Interviewer: What is the target, and where is the site?

Designer: It is a head decoration protein from Marinomonas, and the site is mostly loops, with a few strand residues. All structures and outcomes here come from computation, not experiment.

Interviewer: The target sequence is: MTEVYQKQNIPTTAGSEPTTFANGQVTSGVTCPKLTPLALRTADSQIVVWEPAGSGGAEKALFLSAMAMDTTAGAAQKEVIKGGYFNEAAINWPDGMTAVQKAAAFAGTPISHSVVR

The starting binder, a nanobody, is: EVQLVESGGGLVQPGGSLRLSCAASGFTLSTYTMAWFRQAPGKEREGVSGIRISDGSTYYADSVKGRFTISSDNAKNTVYLQMNSLRPEDTAVYYCARGPRYSSLLFVEDEMLYWGKGTLVTVSS

The predicted pose of the binder on its target:
Amino acid sequence: MTEVYQKQNIPTTAGSEPTTFANGQVTSGVTCPKLTPLALRTADSQIVVWEPAGSGGAEKALFLSAMAMDTTAGAAQKEVIKGGYFNEAAINWPDGMTAVQKAAAFAGTPISHSVVR
Amino acid sequence: EVQLVESGGGLVQPGGSLRLSCAASGFTLSTYTMAWFRQAPGKEREGVSGIRISDGSTYYADSVKGRFTISSDNAKNTVYLQMNSLRPEDTAVYYCARGPRYSSLLFVEDEMLYWGKGTLVTVSS
Repeated sequence: MTEVYQKQNIPTTAGSEPTTFANGQVTSGVTCPKLTPLALRTADSQIVVWEPAGSGGAEKALFLSAMAMDTTAGAAQKEVIKGGYFNEAAINWPDGMTAVQKAAAFAGTPISHSVVR
Repeated sequence: EVQLVESGGGLVQPGGSLRLSCAASGFTLSTYTMAWFRQAPGKEREGVSGIRISDGSTYYADSVKGRFTISSDNAKNTVYLQMNSLRPEDTAVYYCARGPRYSSLLFVEDEMLYWGKGTLVTVSS
């Protein structure tokens, strides 16, 4: 139990709700830092970086990267965040997103976030 | 809204030079790969050059290597293609394109999500 508390003190969370994880195949050619919004491409069920103006599932934010990811050598299985409560400022949003767009990005998923004060 | 606006095309003699510009709006270049593609009349569109903005890595098609230089001015949110020693086979519509955020892949056409309308380059005597 004590080790769980240290993991929950990661400065990326907004509260005490537990972080939950999924495993999935991340598409080749991704080089992103932790807490990057991710989506699921419907054609091949590979995890891709979230593209709000994309299609084919890329436009639906579903996960956050749990750690920095580098799949330059090819698609690879990675553990990703599927749920939890996060500091909005720690998430690597695409440039130009409004507060309303950020608030709506993970709607309907087990991921939530807020501005930590 | 993401927009890419190319400029700098025109008519030039063989051996001449042109500099193309791609002005980006609606996003900051920083985490993207930007690329130039071209399409000559009756041919398929092909990759010309790409730049990964995060580390400045550049890539060139063999047919343009040594003659073309891609660069960016991040303060102006603009990517450039300096084209030197132009040949008639360089005649094409040149397109600027943006790949996905945090992509390590350069100028793969199917990965490009946003495209400019293109600028025509004609190399003719």

Numbering runs sequentially along each chain, not by an antibody scheme. I only have budget for mutants that improve binding. Does leucine in place of Tyr114, a binder CDR3 residue that grazes target Ala53, qualify?

Designer: It doesn't; predicted binding goes down. The mutant has no reliable pose, and that faint contact hardly explains the loss.

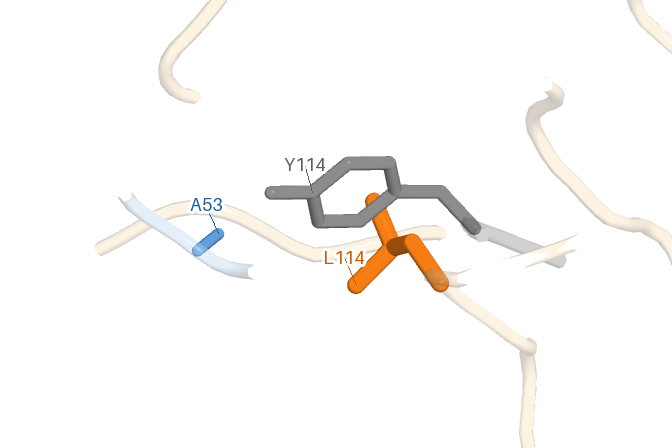
Leucine in place of Tyr114 near target Ala53, with the old side chain gray, the new one orange and the target's residues blue. Here and below, any dashes link polar atoms that lie close in one sampled model; the description keeps to bonds found in a majority of the models.

Interviewer: In CDR3, Arg101 hydrogen-bonds to target Glu51, Asn92 and Trp93 and rests on Pro94, while Glu111 has no steady partner. Should leucine in place of Arg101, with tyrosine in place of Glu111, be avoided?

Designer: Yes, predicted binding drops sharply, and no dependable pose emerges. Losing arginine's side-chain hydrogen bonds may matter, but either mutation could be responsible.

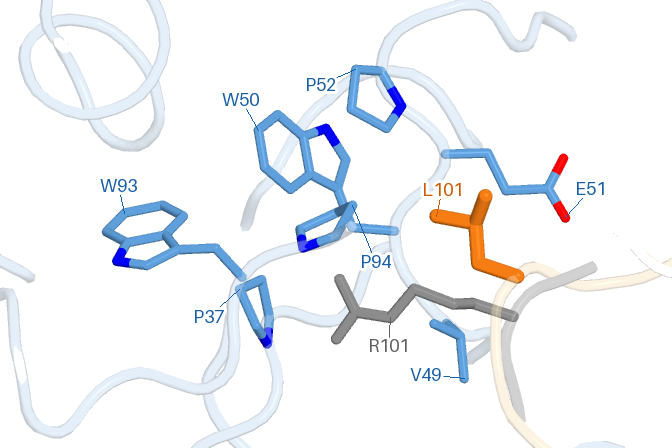
Leucine in place of Arg101, with target Glu51, Trp93 and Pro94.

Interviewer: Binder Leu113 lies against target Glu51. Is tyrosine in place of Leu113 expected to increase affinity?

Designer: Yes, an increase is expected, and this becomes the running best. Tyrosine keeps the Glu51 contact and reaches target Ala53, Gly54, Ser55 and Ala58, whose small size probably lets a broad ring settle close. Elsewhere, binder Thr28 adds a backbone hydrogen bond to target Asp95, and binder Tyr102 trades one bond to target Thr31 for one to Asn92.

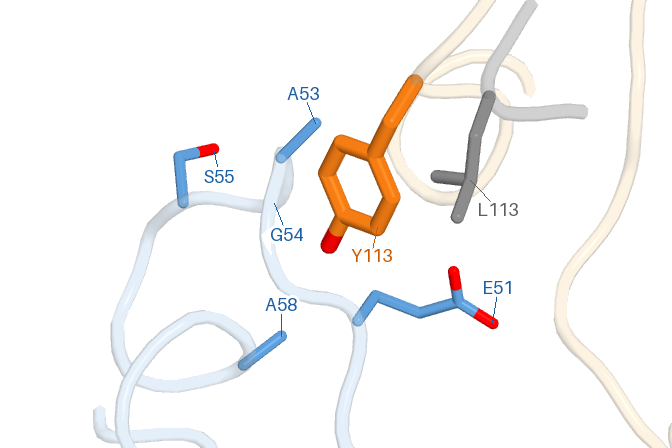
Tyrosine in place of Leu113, with target Glu51, Ala53, Gly54, Ser55 and Ala58.

Interviewer: Imagine asparagine in place of that Tyr113, plus methionine in place of Gly99, which brushes target Glu51. How would affinity compare with the running best?

Designer: It is predicted to be far lower. Asparagine touches only target Gly54, and methionine finds no lasting contact. The missing ring is a plausible cause, though replacing glycine could also strain CDR3.

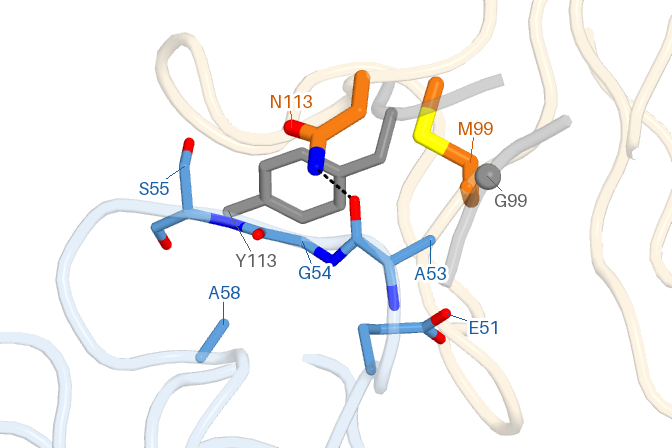
Asparagine in place of Tyr113 and methionine in place of Gly99, with target Glu51, Gly54 and their neighbours.

Interviewer: Ser30 in CDR1 skims target Asp95, and binder Tyr114 now rests on target Ala53. True or false: tyrosine in place of Ser30, with aspartate in place of Tyr114, changes binding very little.

Designer: False; modelled binding deteriorates greatly. Aspartate might be repelled by target Glu51, but with paired mutations and an uncertain pose, that is speculation.

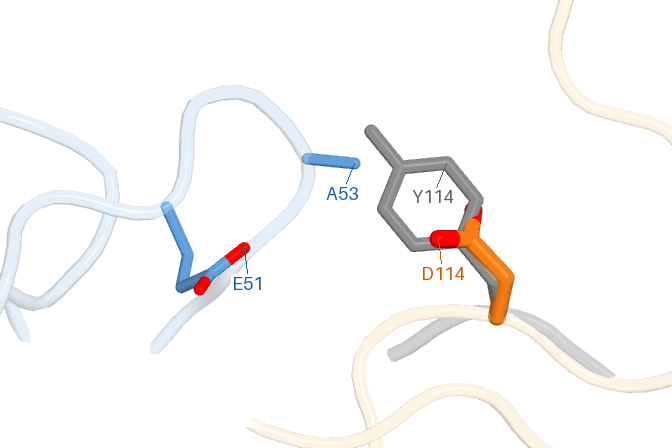
Aspartate in place of Tyr114, laid onto the earlier design's pose beside target Glu51 and Ala53.

Interviewer: Take tryptophan in place of Arg101, which bonds to the backbone of target Asn92 and Trp93, and leucine in place of Ser103, which grazes target Gly29. Is this mutant a poorer binder?

Designer: Yes, a much poorer one in the prediction, with no trustworthy pose. Tryptophan probably cannot reproduce arginine's bonds, although leucine's share of the loss is unknown.

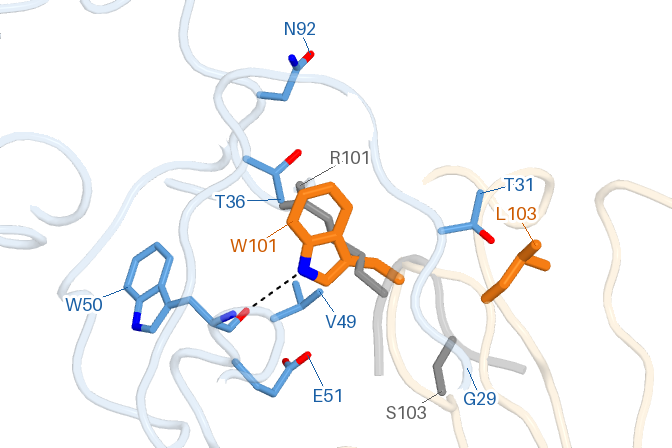
Tryptophan in place of Arg101 and leucine in place of Ser103, with target Gly29, Glu51 and Asn92.

Interviewer: Binder Ser104 sits against target Gly29, bonded backbone to backbone, and binder Tyr114 still rests on target Ala53. Does threonine in place of Ser104, with valine in place of Tyr114, qualify for my budget?

Designer: It qualifies; predicted binding goes up, and both mutations join the running best. Threonine keeps the backbone bond, adds another hydrogen bond to Gly29 and reaches target Thr31 and Thr72. Valine only brushes target Glu51 and Ala53. The contacts point to threonine, but this pair alone cannot assign credit.

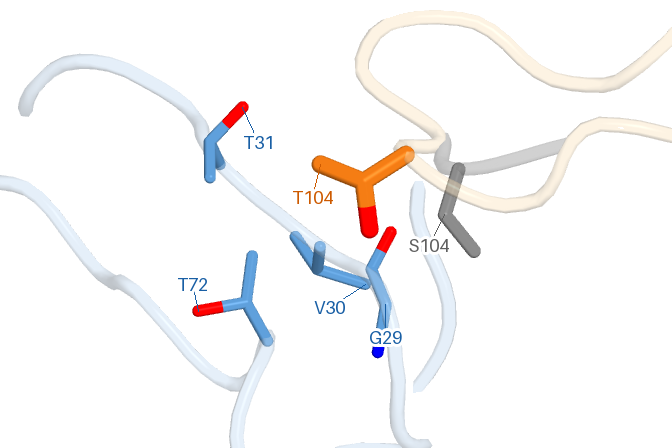
Threonine in place of Ser104, with target Gly29, Val30, Thr31 and Thr72.

Interviewer: Gly26 in CDR1 lightly touches target Asp95 and Gly96. Should lysine in place of Gly26 be avoided?

Designer: Not necessarily; it is predicted to be about neutral. Lysine finds no steady partner, even in Asp95, and the running best keeps glycine.

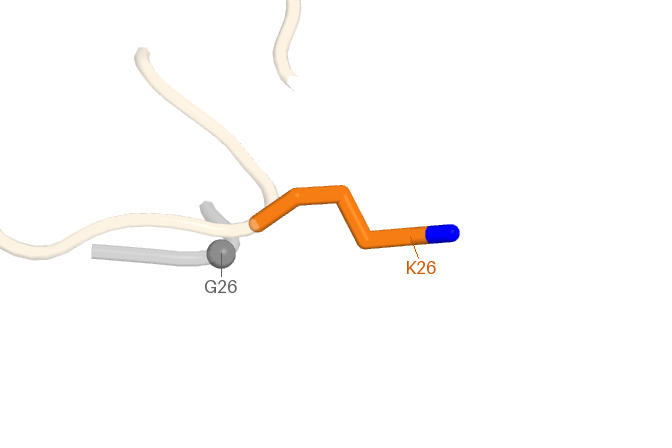
Lysine in place of Gly26, with no target residue close enough to be drawn.

Interviewer: Binder Phe27 grazes target Asp95, and binder Leu105 leans on target Gly29. Is valine in place of Phe27, with tryptophan in place of Leu105, expected to increase affinity?

Designer: No; a large decrease is expected. Neither new residue holds a contact, and binder Thr28 loses a hydrogen bond to Asp95. Phenylalanine may support CDR1's shape, or tryptophan may be too bulky to lie against Gly29.

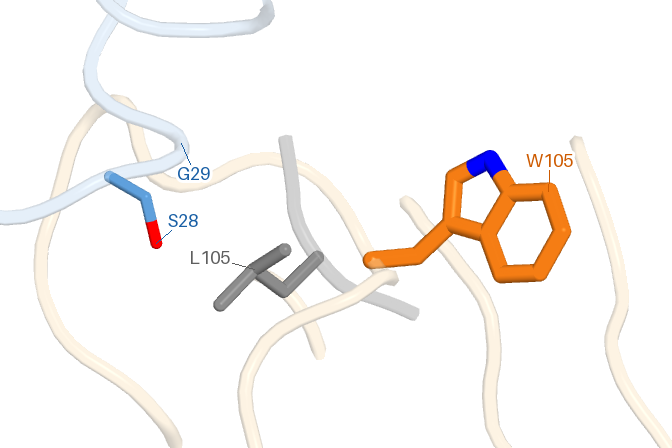
Tryptophan in place of Leu105, with target Ser28 and Gly29.

Interviewer: Imagine the running best with just serine in place of Thr104, which touches target Gly29, Thr31 and Thr72. How would affinity compare?

Designer: Computed affinity is lower. Serine keeps both hydrogen bonds to Gly29 but loses the packing against Thr31 and Thr72. This isolates threonine's contribution and suggests that its extra methyl group makes the difference.

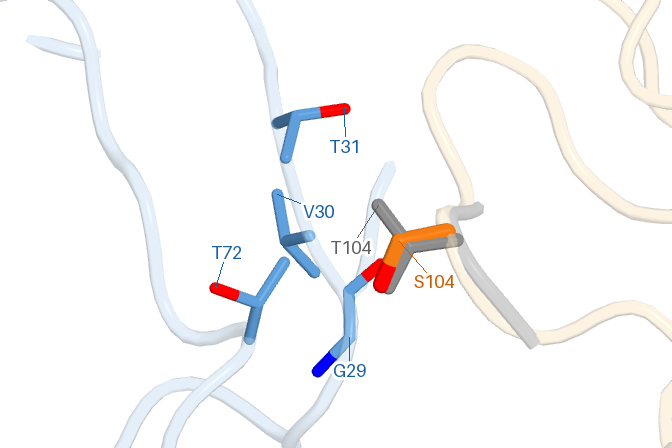
Serine in place of Thr104, with target Gly29, Val30, Thr31 and Thr72.

Interviewer: Binder Tyr102 nestles among target Thr31, Cys32, Pro33, Thr36, Val49 and Asn92, hydrogen-bonding to Thr31 and Asn92. True or false: glycine in place of Tyr102 changes binding very little.

Designer: False; predicted binding deteriorates severely. Backbone bonding to Thr31 survives, but the packing and the Asn92 bond vanish. The backbone apparently cannot make up for the side chain.

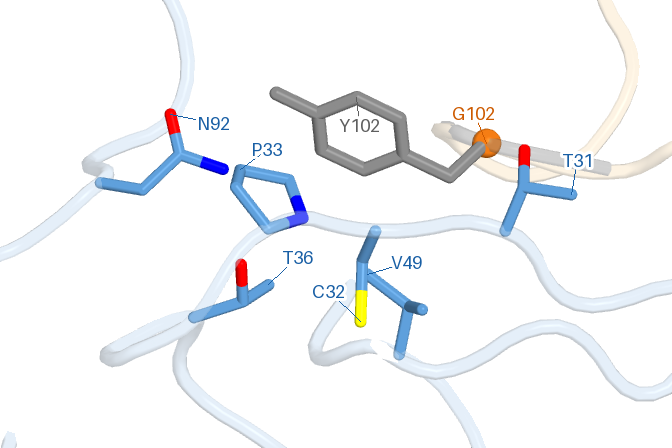
Glycine in place of Tyr102, with target Thr31, Cys32, Pro33, Thr36, Val49 and Asn92.

Interviewer: Binder Phe27 and Ser103 only skim target Asp95 and Gly29, respectively. Does methionine in place of Phe27, with valine in place of Ser103, make a poorer binder?

Designer: Yes, far poorer as modelled. Methionine has no stable contact, while valine brushes target Gly29, Val30 and Val49. These small shifts don't explain so large a loss.

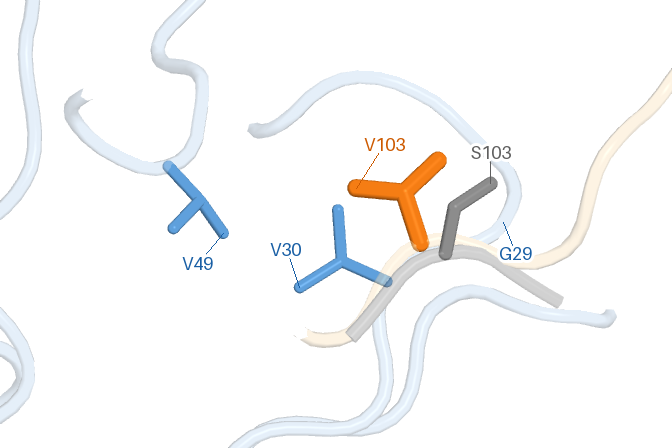
Valine in place of Ser103, with target Gly29, Val30 and Val49.

Interviewer: Binder Arg101 now bonds to target Asn92 and rests on Pro94. Binder Tyr113 covers target Glu51, Ala53, Gly54 and Ser55, bonding to Ser55's backbone. Does tryptophan in place of Arg101, with leucine in place of Tyr113, earn a place in my budget?

Designer: It doesn't; predicted binding falls steeply, leaving no reliable pose. Leucine already compares poorly with tyrosine there, and every mutant lacking Arg101 fares badly, so both may contribute.

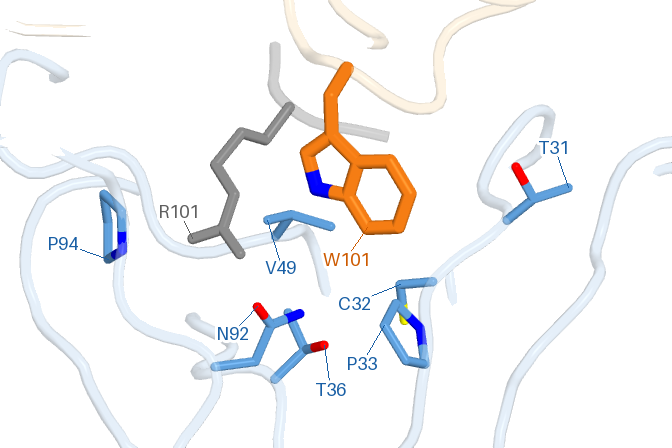
Tryptophan in place of Arg101, laid onto the earlier design's pose near target Val49, Asn92 and Pro94.

Interviewer: In the running best, Glu111 forms a salt bridge with target Arg41, and binder Phe27 still grazes target Asp95. Should tyrosine in place of Phe27, with tryptophan in place of Glu111, be avoided?

Designer: Yes, computed binding drops. Tyrosine keeps the faint Asp95 contact, while tryptophan lies against Arg41 without pairing with its charge. The lost salt bridge is a likely cause, though it isn't isolated.

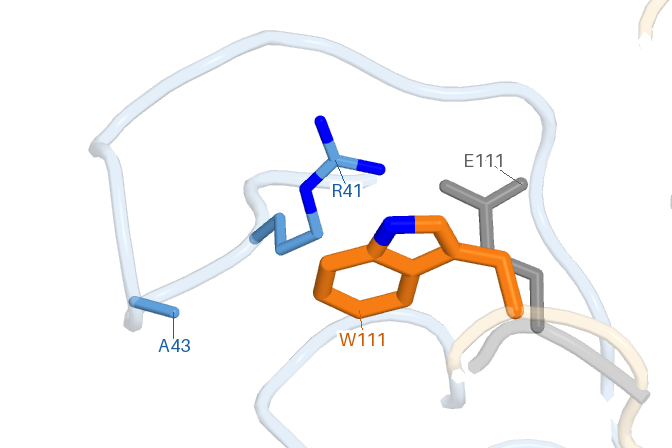
Tryptophan in place of Glu111, with target Arg41 and Ala43.

Interviewer: Is aspartate in place of Glu111, that same partner of target Arg41, expected to increase affinity?

Designer: No; a decrease is expected. The salt bridge persists, so the contacts offer no clear explanation. Perhaps glutamate's longer reach allows better geometry.

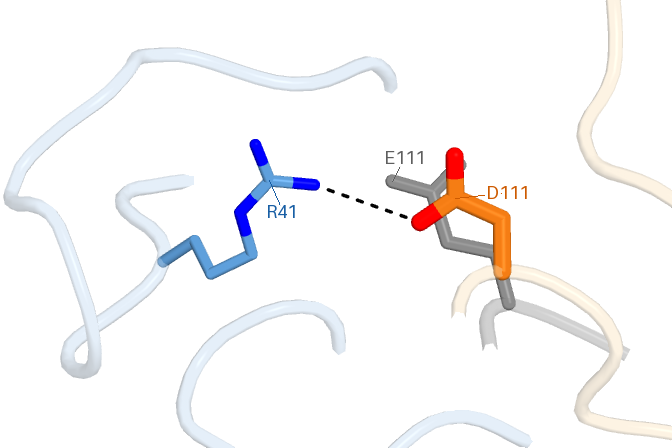
Aspartate in place of Glu111, with target Arg41.

Interviewer: Which design comes out best overall?

Designer: The one with tyrosine in place of Leu113, threonine in place of Ser104 and valine in place of Tyr114. It is predicted to bind far better than the start, with moderate confidence in the modelled interface.

Its sequence is: EVQLVESGGGLVQPGGSLRLSCAASGFTLSTYTMAWFRQAPGKEREGVSGIRISDGSTYYADSVKGRFTISSDNAKNTVYLQMNSLRPEDTAVYYCARGPRYSTLLFVEDEMYVWGKGTLVTVSS

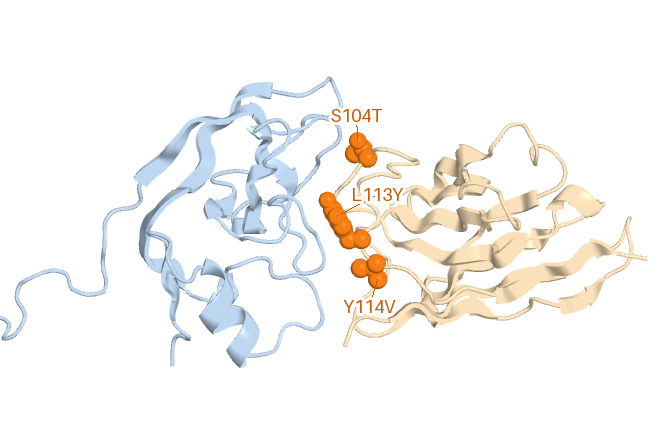
The whole final complex, with the target pale blue, the binder pale orange and the side chains that differ from the start as orange spheres.

Interviewer: So what does this target want from a binder?

Designer: The predictions favor an interface carried by CDR3, where hydrogen bonds come with close packing. Single mutations give the clearest evidence. They favor tyrosine at binder position 102, against target Pro33, Val49 and their neighbours, and another at 113, across the target loop around Gly54. At 104 they prefer threonine to serine, and at 111 glutamate to aspartate, opposite target Arg41.

The model also pairs binder Arg98 with target Glu51 and binder Thr28 with target Asp95, though neither is varied. Binder Arg101, bonding to target Asn92, looks worth keeping, as do binder Phe27, Ser103 and Leu105, but that evidence comes only from paired mutations. Valine at 114 is carried along without a demonstrated benefit of its own.

The predictions argue against shrinking either key tyrosine, trading the charged contacts for hydrophobic bulk, or assuming that a residue with little target contact is free to change.